User: The target is an archaeal K Homology domain-containing protein, with this sequence: MVNTIDMQEMRYLNLFERIMRVRTRFCLKYNEAIVFCVPKPLLSKAIGEGGKNIKKMSEVLRKRIKVVVAPQGIQDAESFIRAVVNPVTFKGIEISDNEIVVSGGSNKAALIGRNKRRLLEMQKIVKGFFGREFRIA

The starting minibinder is: DEFEEEERILDAMDKILKKYKITLTRDMSSDELFRLAKLLIKEKGVPIEAVLRIFRYVYDPDIIYRLKKRLRRVV

The two are predicted to dock like this:
Amino acid sequence: MVNTIDMQEMRYLNLFERIMRVRTRFCLKYNEAIVFCVPKPLLSKAIGEGGKNIKKMSEVLRKRIKVVVAPQGIQDAESFIRAVVNPVTFKGIEISDNEIVVSGGSNKAALIGRNKRRLLEMQKIVKGFFGREFRIA
Amino acid sequence: DEFEEEERILDAMDKILKKYKITLTRDMSSDELFRLAKLLIKEKGVPIEAVLRIFRYVYDPDIIYRLKKRLRRVV
């Protein structure tokens, strides 16, 4: 995680708590969306009935909003990465002490993204949460 | 509305950070936070509870509790 906090991050975190009534300390950028991480018991509350909270926040920010379960350690890495890249899927994942490798299969190009944008974004996210390098095989 | 009020408070904070060349970090000391909070209150008229609400996004509850006690003694 970057130690410095910019004001845009503060604005997103503030708006999230006001709309979702759930506090989060983390917002991420992935595939043109702002991704917020919440504790698992609070996921449904944050989303709201029929997704109403996500819809409201998306309308205010004019950005796509995603809410995922915050990982509590490396044991949550696969489920976290699958949630962030959803609806894109991948065949498998291998986790070592220094890197996480996703086997993209037919979705490899989508996971890398135009100009490697999604790959670079996921590399930053994985480094921040898990201290590992990230690549797609 | 409430969104516009929060944006106004965050704009005030941005101006204070720029004016005094303060970089907001997750590991700021309690004294640094106290100084920043006092500047927000005294120069921008931000209520104590609004300052504490904004800082809760970043800092642990123990830090916020101690900050609240210090601020109530002087403002």
């Amino acid at each position: 995680m970057v130690n410095t906090i910019d004001m845009q991050e503060m604005r997103y975190l503030n708006l999230f708590e006001r709309i979702m009534r759930v506090r989060t300390r983390f917002c991420l950028k992935y595939n043109e969306a702002i991704v917020f991480c919440v504790p698992k018991p609070l996921l449904s509350k944050a989303i709201g009935e029929g997704g109403k909270n996500i819809k409201k926040m998306s309308e205010v920010l004019r950005k796509r909003i995603k809410v995922v379960v915050a990982p509590q350690g490396i044991q949550d890495a696969e489920s976290f990465i699958r949630a962030v890249v959803n609806p894109v899927t991948f065949k498998g994942i291998e986790i070592s002490d220094n890197e996480i490798v996703v086997s993209g299969g037919s979705n490899k190009a989508a996971l890398i993204g135009r100009n490697k944008r999604r790959l670079l974004e996921m590399q930053k996210i994985v480094k921040g949460f898990f201290g590992r390098e990230f690549r797609i095989a | 509305d409430e969104f516009e009020e929060e944006e106004r408070i965050l704009d005030a904070m941005d101006k204070i950070l720029k004016k005094y060349k303060i970089t907001l970090t997750r590991d700021m000391s309690s004294d640094e936070l106290f100084r920043l909070a006092k500047l927000l209150i005294k120069e921008k008229g931000v209520p104590i509870e609004a300052v504490l609400r904004i800082f809760r996004y970043v800092y642990d509850p123990d830090i916020i509790y101690r900050l609240k006690k210090r601020l109530r003694r002087v403002v």

Expert: All structures and binding effects discussed here come from computation, not measurement.

User: What does F3K/D14S do to the binder?

Expert: The pair is predicted to be damaging. In the binder's first helix, F3 rests against target L15 and D14 against target M7. The candidate cannot be placed reliably, so its contacts are unknown and neither replacement can be singled out. The starting design remains the baseline.

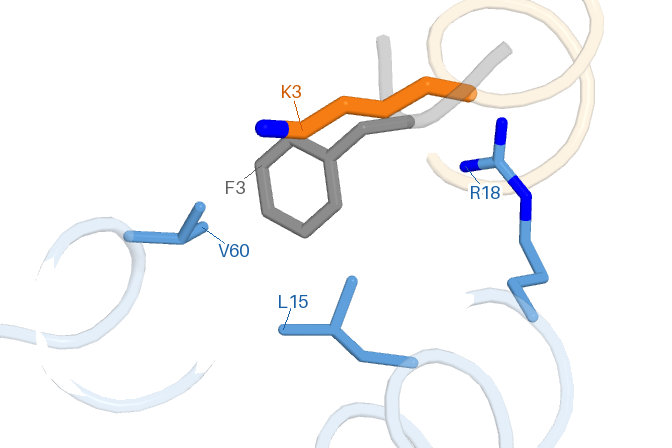
F3K near target L15, R18 and V60, with the old side chain gray, the new one orange and target residues blue. Here and below, any dashes link polar atoms that lie close in one sampled model; the text goes by what most predictions agree on, which may be fewer bonds.

User: What about Y57L, in the third helix?

Expert: The calculation strongly favors it, and it becomes the baseline. Y57 touches target M10, L13, N14 and E17 and hydrogen-bonds to N14. Leucine keeps only M10 and N14, while binder E6 gains a hydrogen bond to N14. A smaller hydrophobic side chain may let the helices settle better against the target.

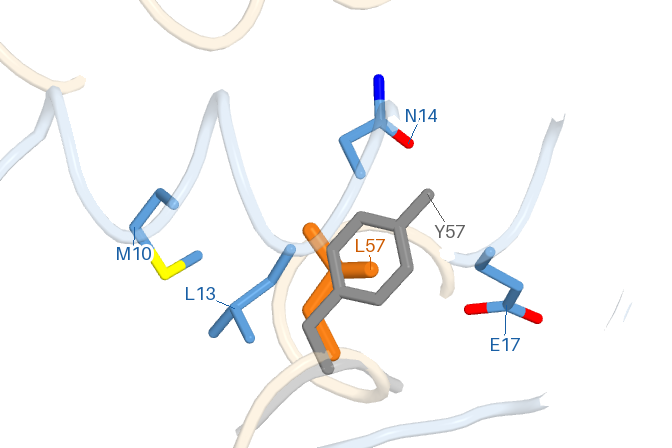
Y57L with target M10, L13, N14 and E17.

User: And L57W/D60Q?

Expert: This is computed to be unfavorable, so L57 and D60 stay. Tryptophan extends to target L13 and R23 and hydrogen-bonds to E17, but binder E6 loses its bond to target N14. In the loop that follows, glutamine gives up the salt bridge to target R25. Bulk at 57 may be the problem, though the pairing leaves that open.

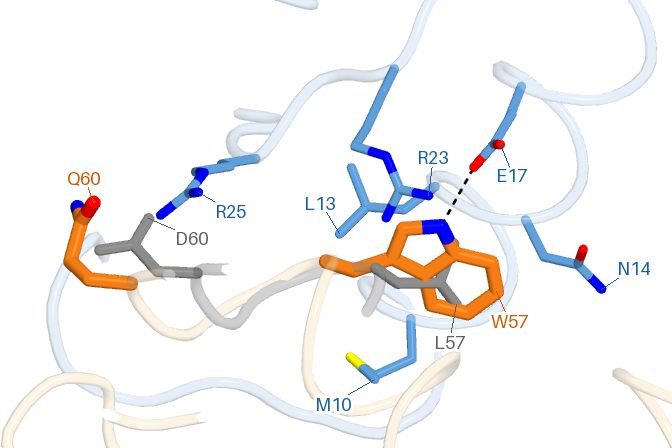
L57W/D60Q with target M10, L13, N14, E17, R23 and R25.

User: How does E7M fare in the first helix?

Expert: It is predicted to be tolerated, with no real gain, and the baseline keeps E7. The salt bridge to target R11 becomes a nonpolar contact with the same arginine, which may compensate for the lost charge pairing.

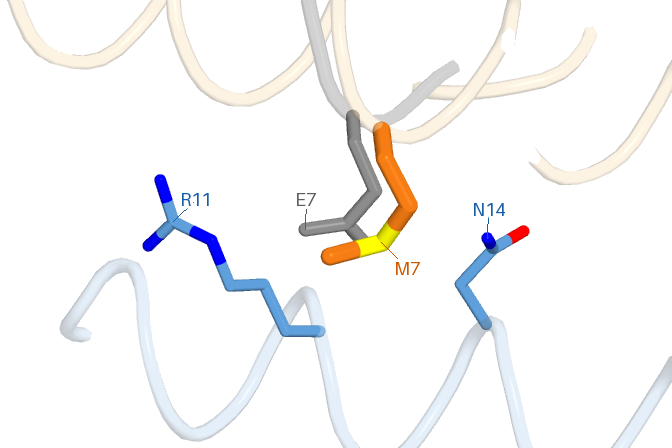
E7M with target R11 and N14.

User: What happens with E2M/E7D?

Expert: The calculation strongly disfavors the pair, and it is dropped. The baseline's E2 and E7 form salt bridges with target R18 and R11. The candidate adopts a different pose, where M2 has no lasting partner and D7 hydrogen-bonds to target Q8 and pairs with K63. Disturbing both arginine contacts together may unseat the helix.

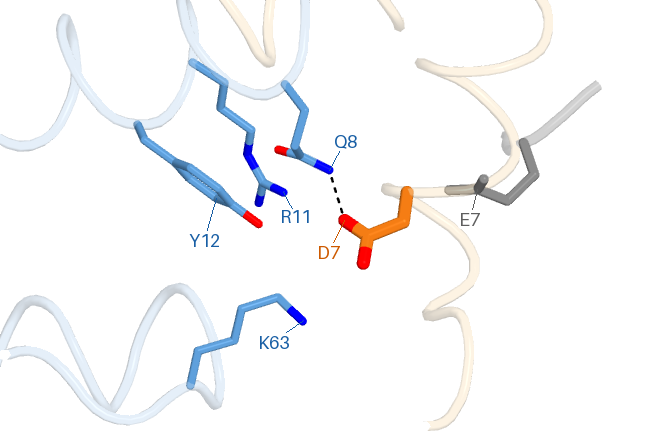
E7D with target Q8, R11, Y12 and K63, the old binder overlaid on the new pose.

User: What about L17Y, farther along that helix?

Expert: It is predicted to be severely damaging, so L17 stays. Leucine lies against target M7, a flexible hydrophobic partner. Tyrosine may be too bulky there, but the candidate has no dependable pose to confirm that.

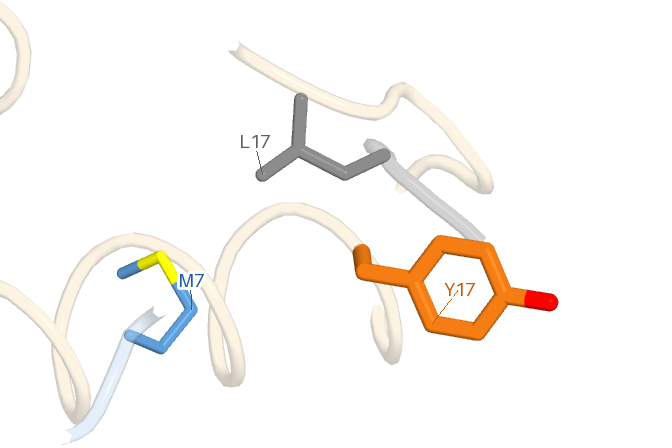
L17Y near target M7, the variant overlaid on the earlier design's pose.

User: And F3Y/D14E?

Expert: This pair is predicted to be advantageous and joins the baseline. Y3 keeps phenylalanine's contacts with target L15 and R18. The longer E14 still touches target M7 and also forms a salt bridge with R11, although binder E6 loses its hydrogen bond to target N14. The new bridge is a plausible reason, but either replacement could contribute.

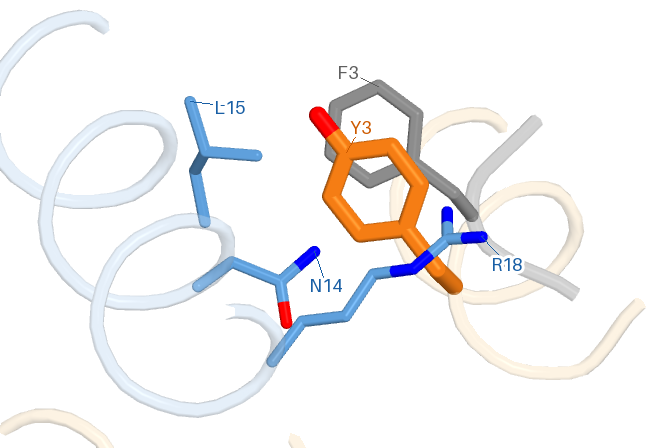
F3Y with target N14, L15 and R18.

User: What does L24M do, in the loop after the first helix?

Expert: The calculation is indifferent to it, and L24 is retained. Methionine keeps the backbone hydrogen bond to target I5 and the contact with M10. It stops nestling against I5, which binder Y59 now touches. The backbone bond needs no particular side chain, which may explain the tolerance.

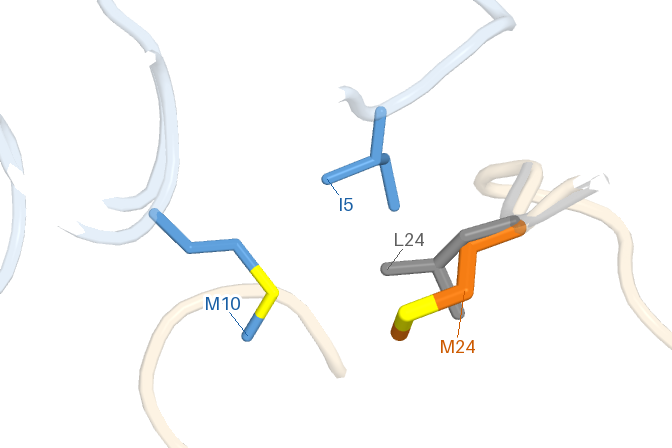
L24M with target I5 and M10.

User: How about E6N, in the first helix?

Expert: It is computed to be highly favorable and is carried forward. E6 only grazes target N14, whereas N6 sits against it and forms a hydrogen bond. The backbone of binder Y3 also bonds to N14, though binder L17 loses touch with target M7. A short, neutral amide can both donate and accept hydrogen bonds, which probably suits the target's asparagine.

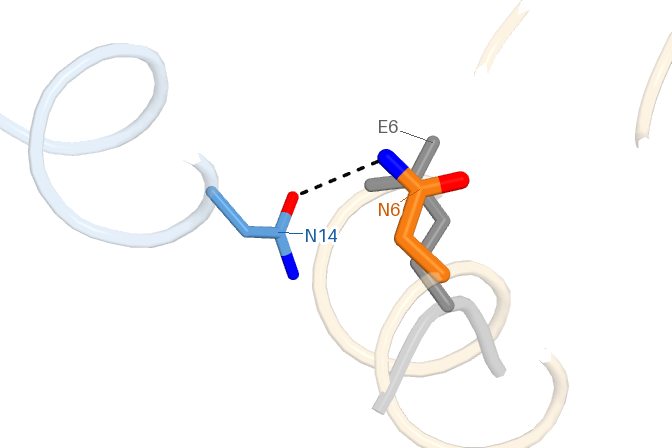
E6N with target N14.

User: What about D60P?

Expert: Proline is predicted to be tolerated, leaving the baseline as it is. It lies against target R25 instead of forming aspartate's salt bridge, suggesting that this loop does not depend on the charge.

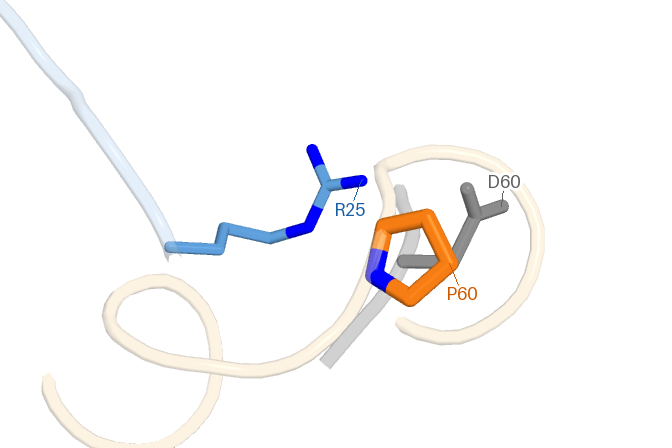
D60P with target R25.

User: And Y3L?

Expert: The calculation heavily disfavors it, so Y3 stays. Leucine still touches target N14, L15 and R18, but the backbone hydrogen bond to N14 disappears, as does binder D1's salt bridge with target R18. An aromatic ring may hold this end of the helix in place better than a branched chain.

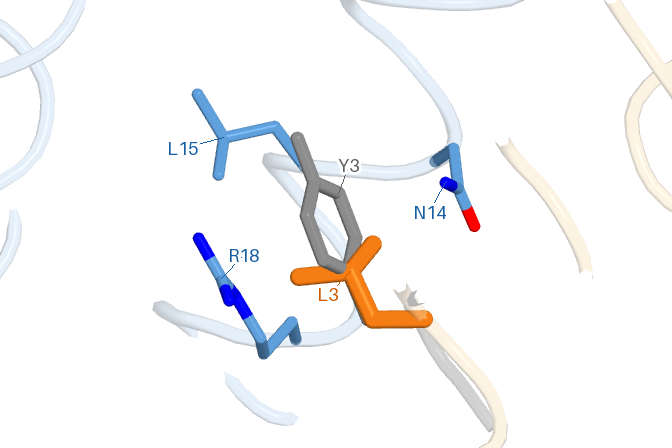
Y3L with target N14, L15 and R18.

User: What happens with L10Y, in the middle of that helix?

Expert: It is computed to be very unfavorable and is discarded. Tyrosine meets the same target residues as leucine: M7, M10 and R11. However, the bonds from binder D1 to target R18 and from the Y3 backbone to target N14 are lost. The larger ring may shift the helix enough to loosen its tip.

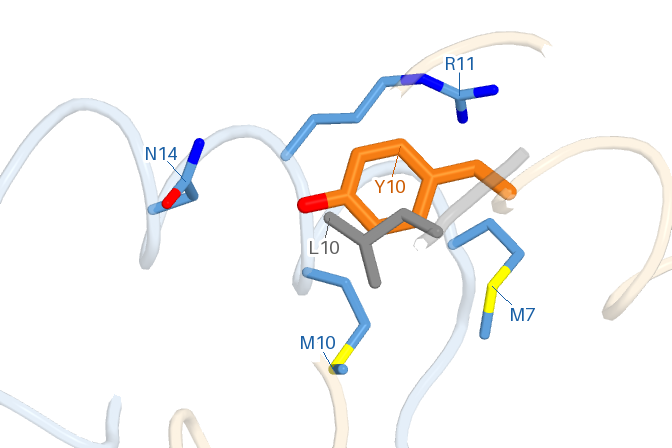
L10Y with target M7, M10, R11 and N14.

User: How does M13V/D60E compare with the baseline?

Expert: The pair is predicted to be tolerated, without improving on it, and is not kept. In the first helix, the shorter V13 touches target M7 but no longer M10, which binder L57 also leaves. E60 rests against target R25 without a salt bridge. The contacts do not show why these losses cost so little.

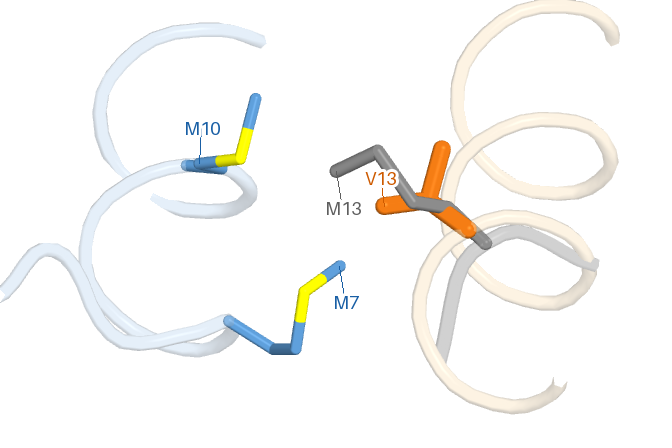
M13V with target M7 and M10.

User: What about L10I?

Expert: It is computed to be roughly neutral, so L10 remains. Isoleucine keeps the contacts with target M7, M10 and R11. Binder E7 loses its salt bridge to R11, while L17 regains target M7. Unlike tyrosine, isoleucine matches leucine in size, which probably matters here.

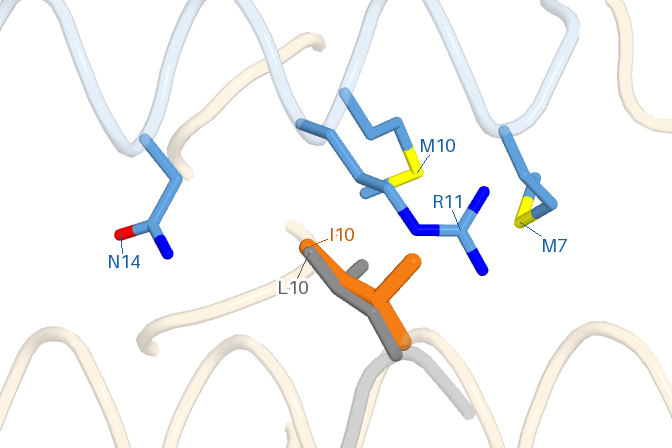
L10I with target M7, M10, R11 and N14.

User: And D60Y?

Expert: The calculation neither favors nor disfavors it, and D60 stays. The ring leans on target R25 in place of the salt bridge, and binder R56 moves off target R23. This loop position appears to have room for bulk.

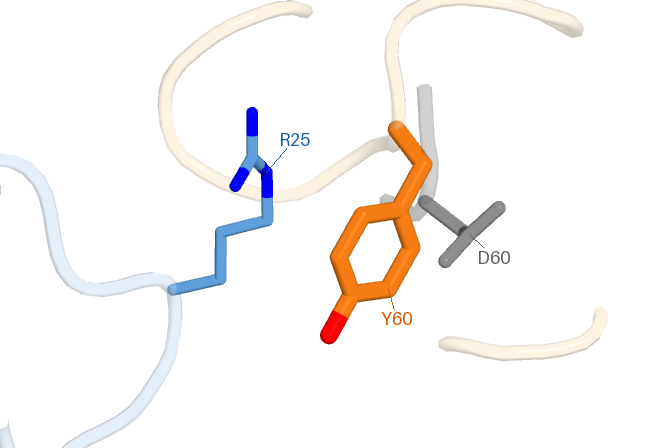
D60Y with target R25.

User: What does I54Y/R56K do in the third helix?

Expert: It is predicted to be damaging, and the baseline stands. Y54 makes fuller contact with target M10 than isoleucine does. K56 forms a backbone hydrogen bond to target R23 but, like arginine, puts a positive charge beside it. Binder M13 loses target M7 and M10, so tyrosine may be crowding that patch, though the lysine could also be responsible.

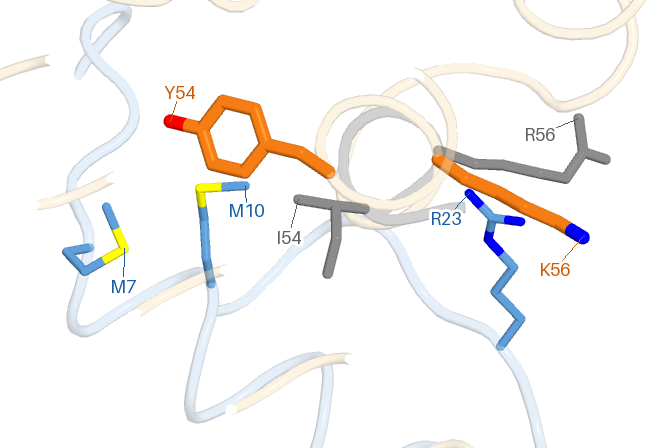
I54Y/R56K with target M7, M10 and R23.

User: How about D60S?

Expert: Serine is predicted to be tolerated, with no gain, and is not adopted. It only brushes target R25, again suggesting that the salt bridge contributes little.

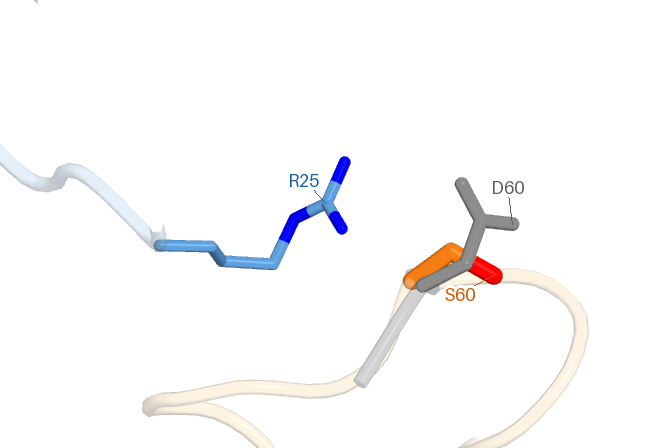
D60S with target R25.

User: Which design is best overall?

Expert: The baseline carrying F3Y/E6N/D14E/Y57L is strongly favored over the start by the calculation, and its interface is predicted with confidence. Its sequence is: DEYEENERILDAMEKILKKYKITLTRDMSSDELFRLAKLLIKEKGVPIEAVLRIFRLVYDPDIIYRLKKRLRRVV

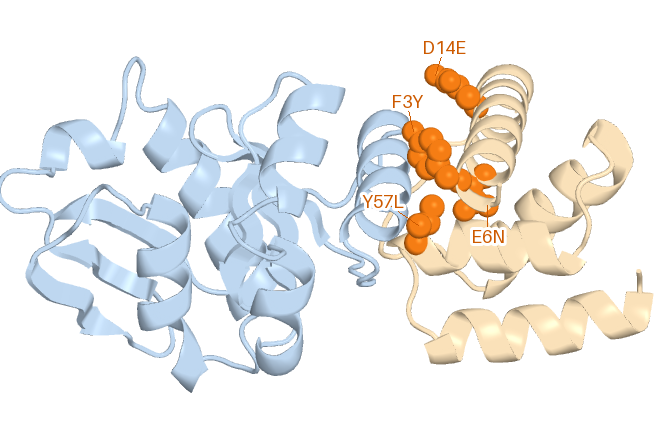
The final complex, with the target pale blue, the binder pale orange and side chains that differ from the start as orange spheres.

User: What does this target want from a binder?

Expert: The predictions favor moderately sized hydrophobic side chains around target M7 and M10: leucine or isoleucine at binder position 10 and leucine at 57, supported by M13 and V58. They favor an aromatic ring at 3, against target L15 and R18, and asparagine at 6 to hydrogen-bond with target N14.

Binder E7, D11 and E14 complement target R11, although methionine is tolerated at 7. The loop from L24 to D27 holds the target's N-terminal stretch, largely through backbone hydrogen bonds to N3 and I5. Position 60 accepts varied side chains.

The predictions argue against tyrosine at binder positions 10, 17 and 57, and against leucine at 3. The pairs F3K/D14S, E2M/E7D, L57W/D60Q and I54Y/R56K are also disfavored, without blame falling on one member. Around the target's methionines, the calculation appears to reward a comfortable fit over added bulk.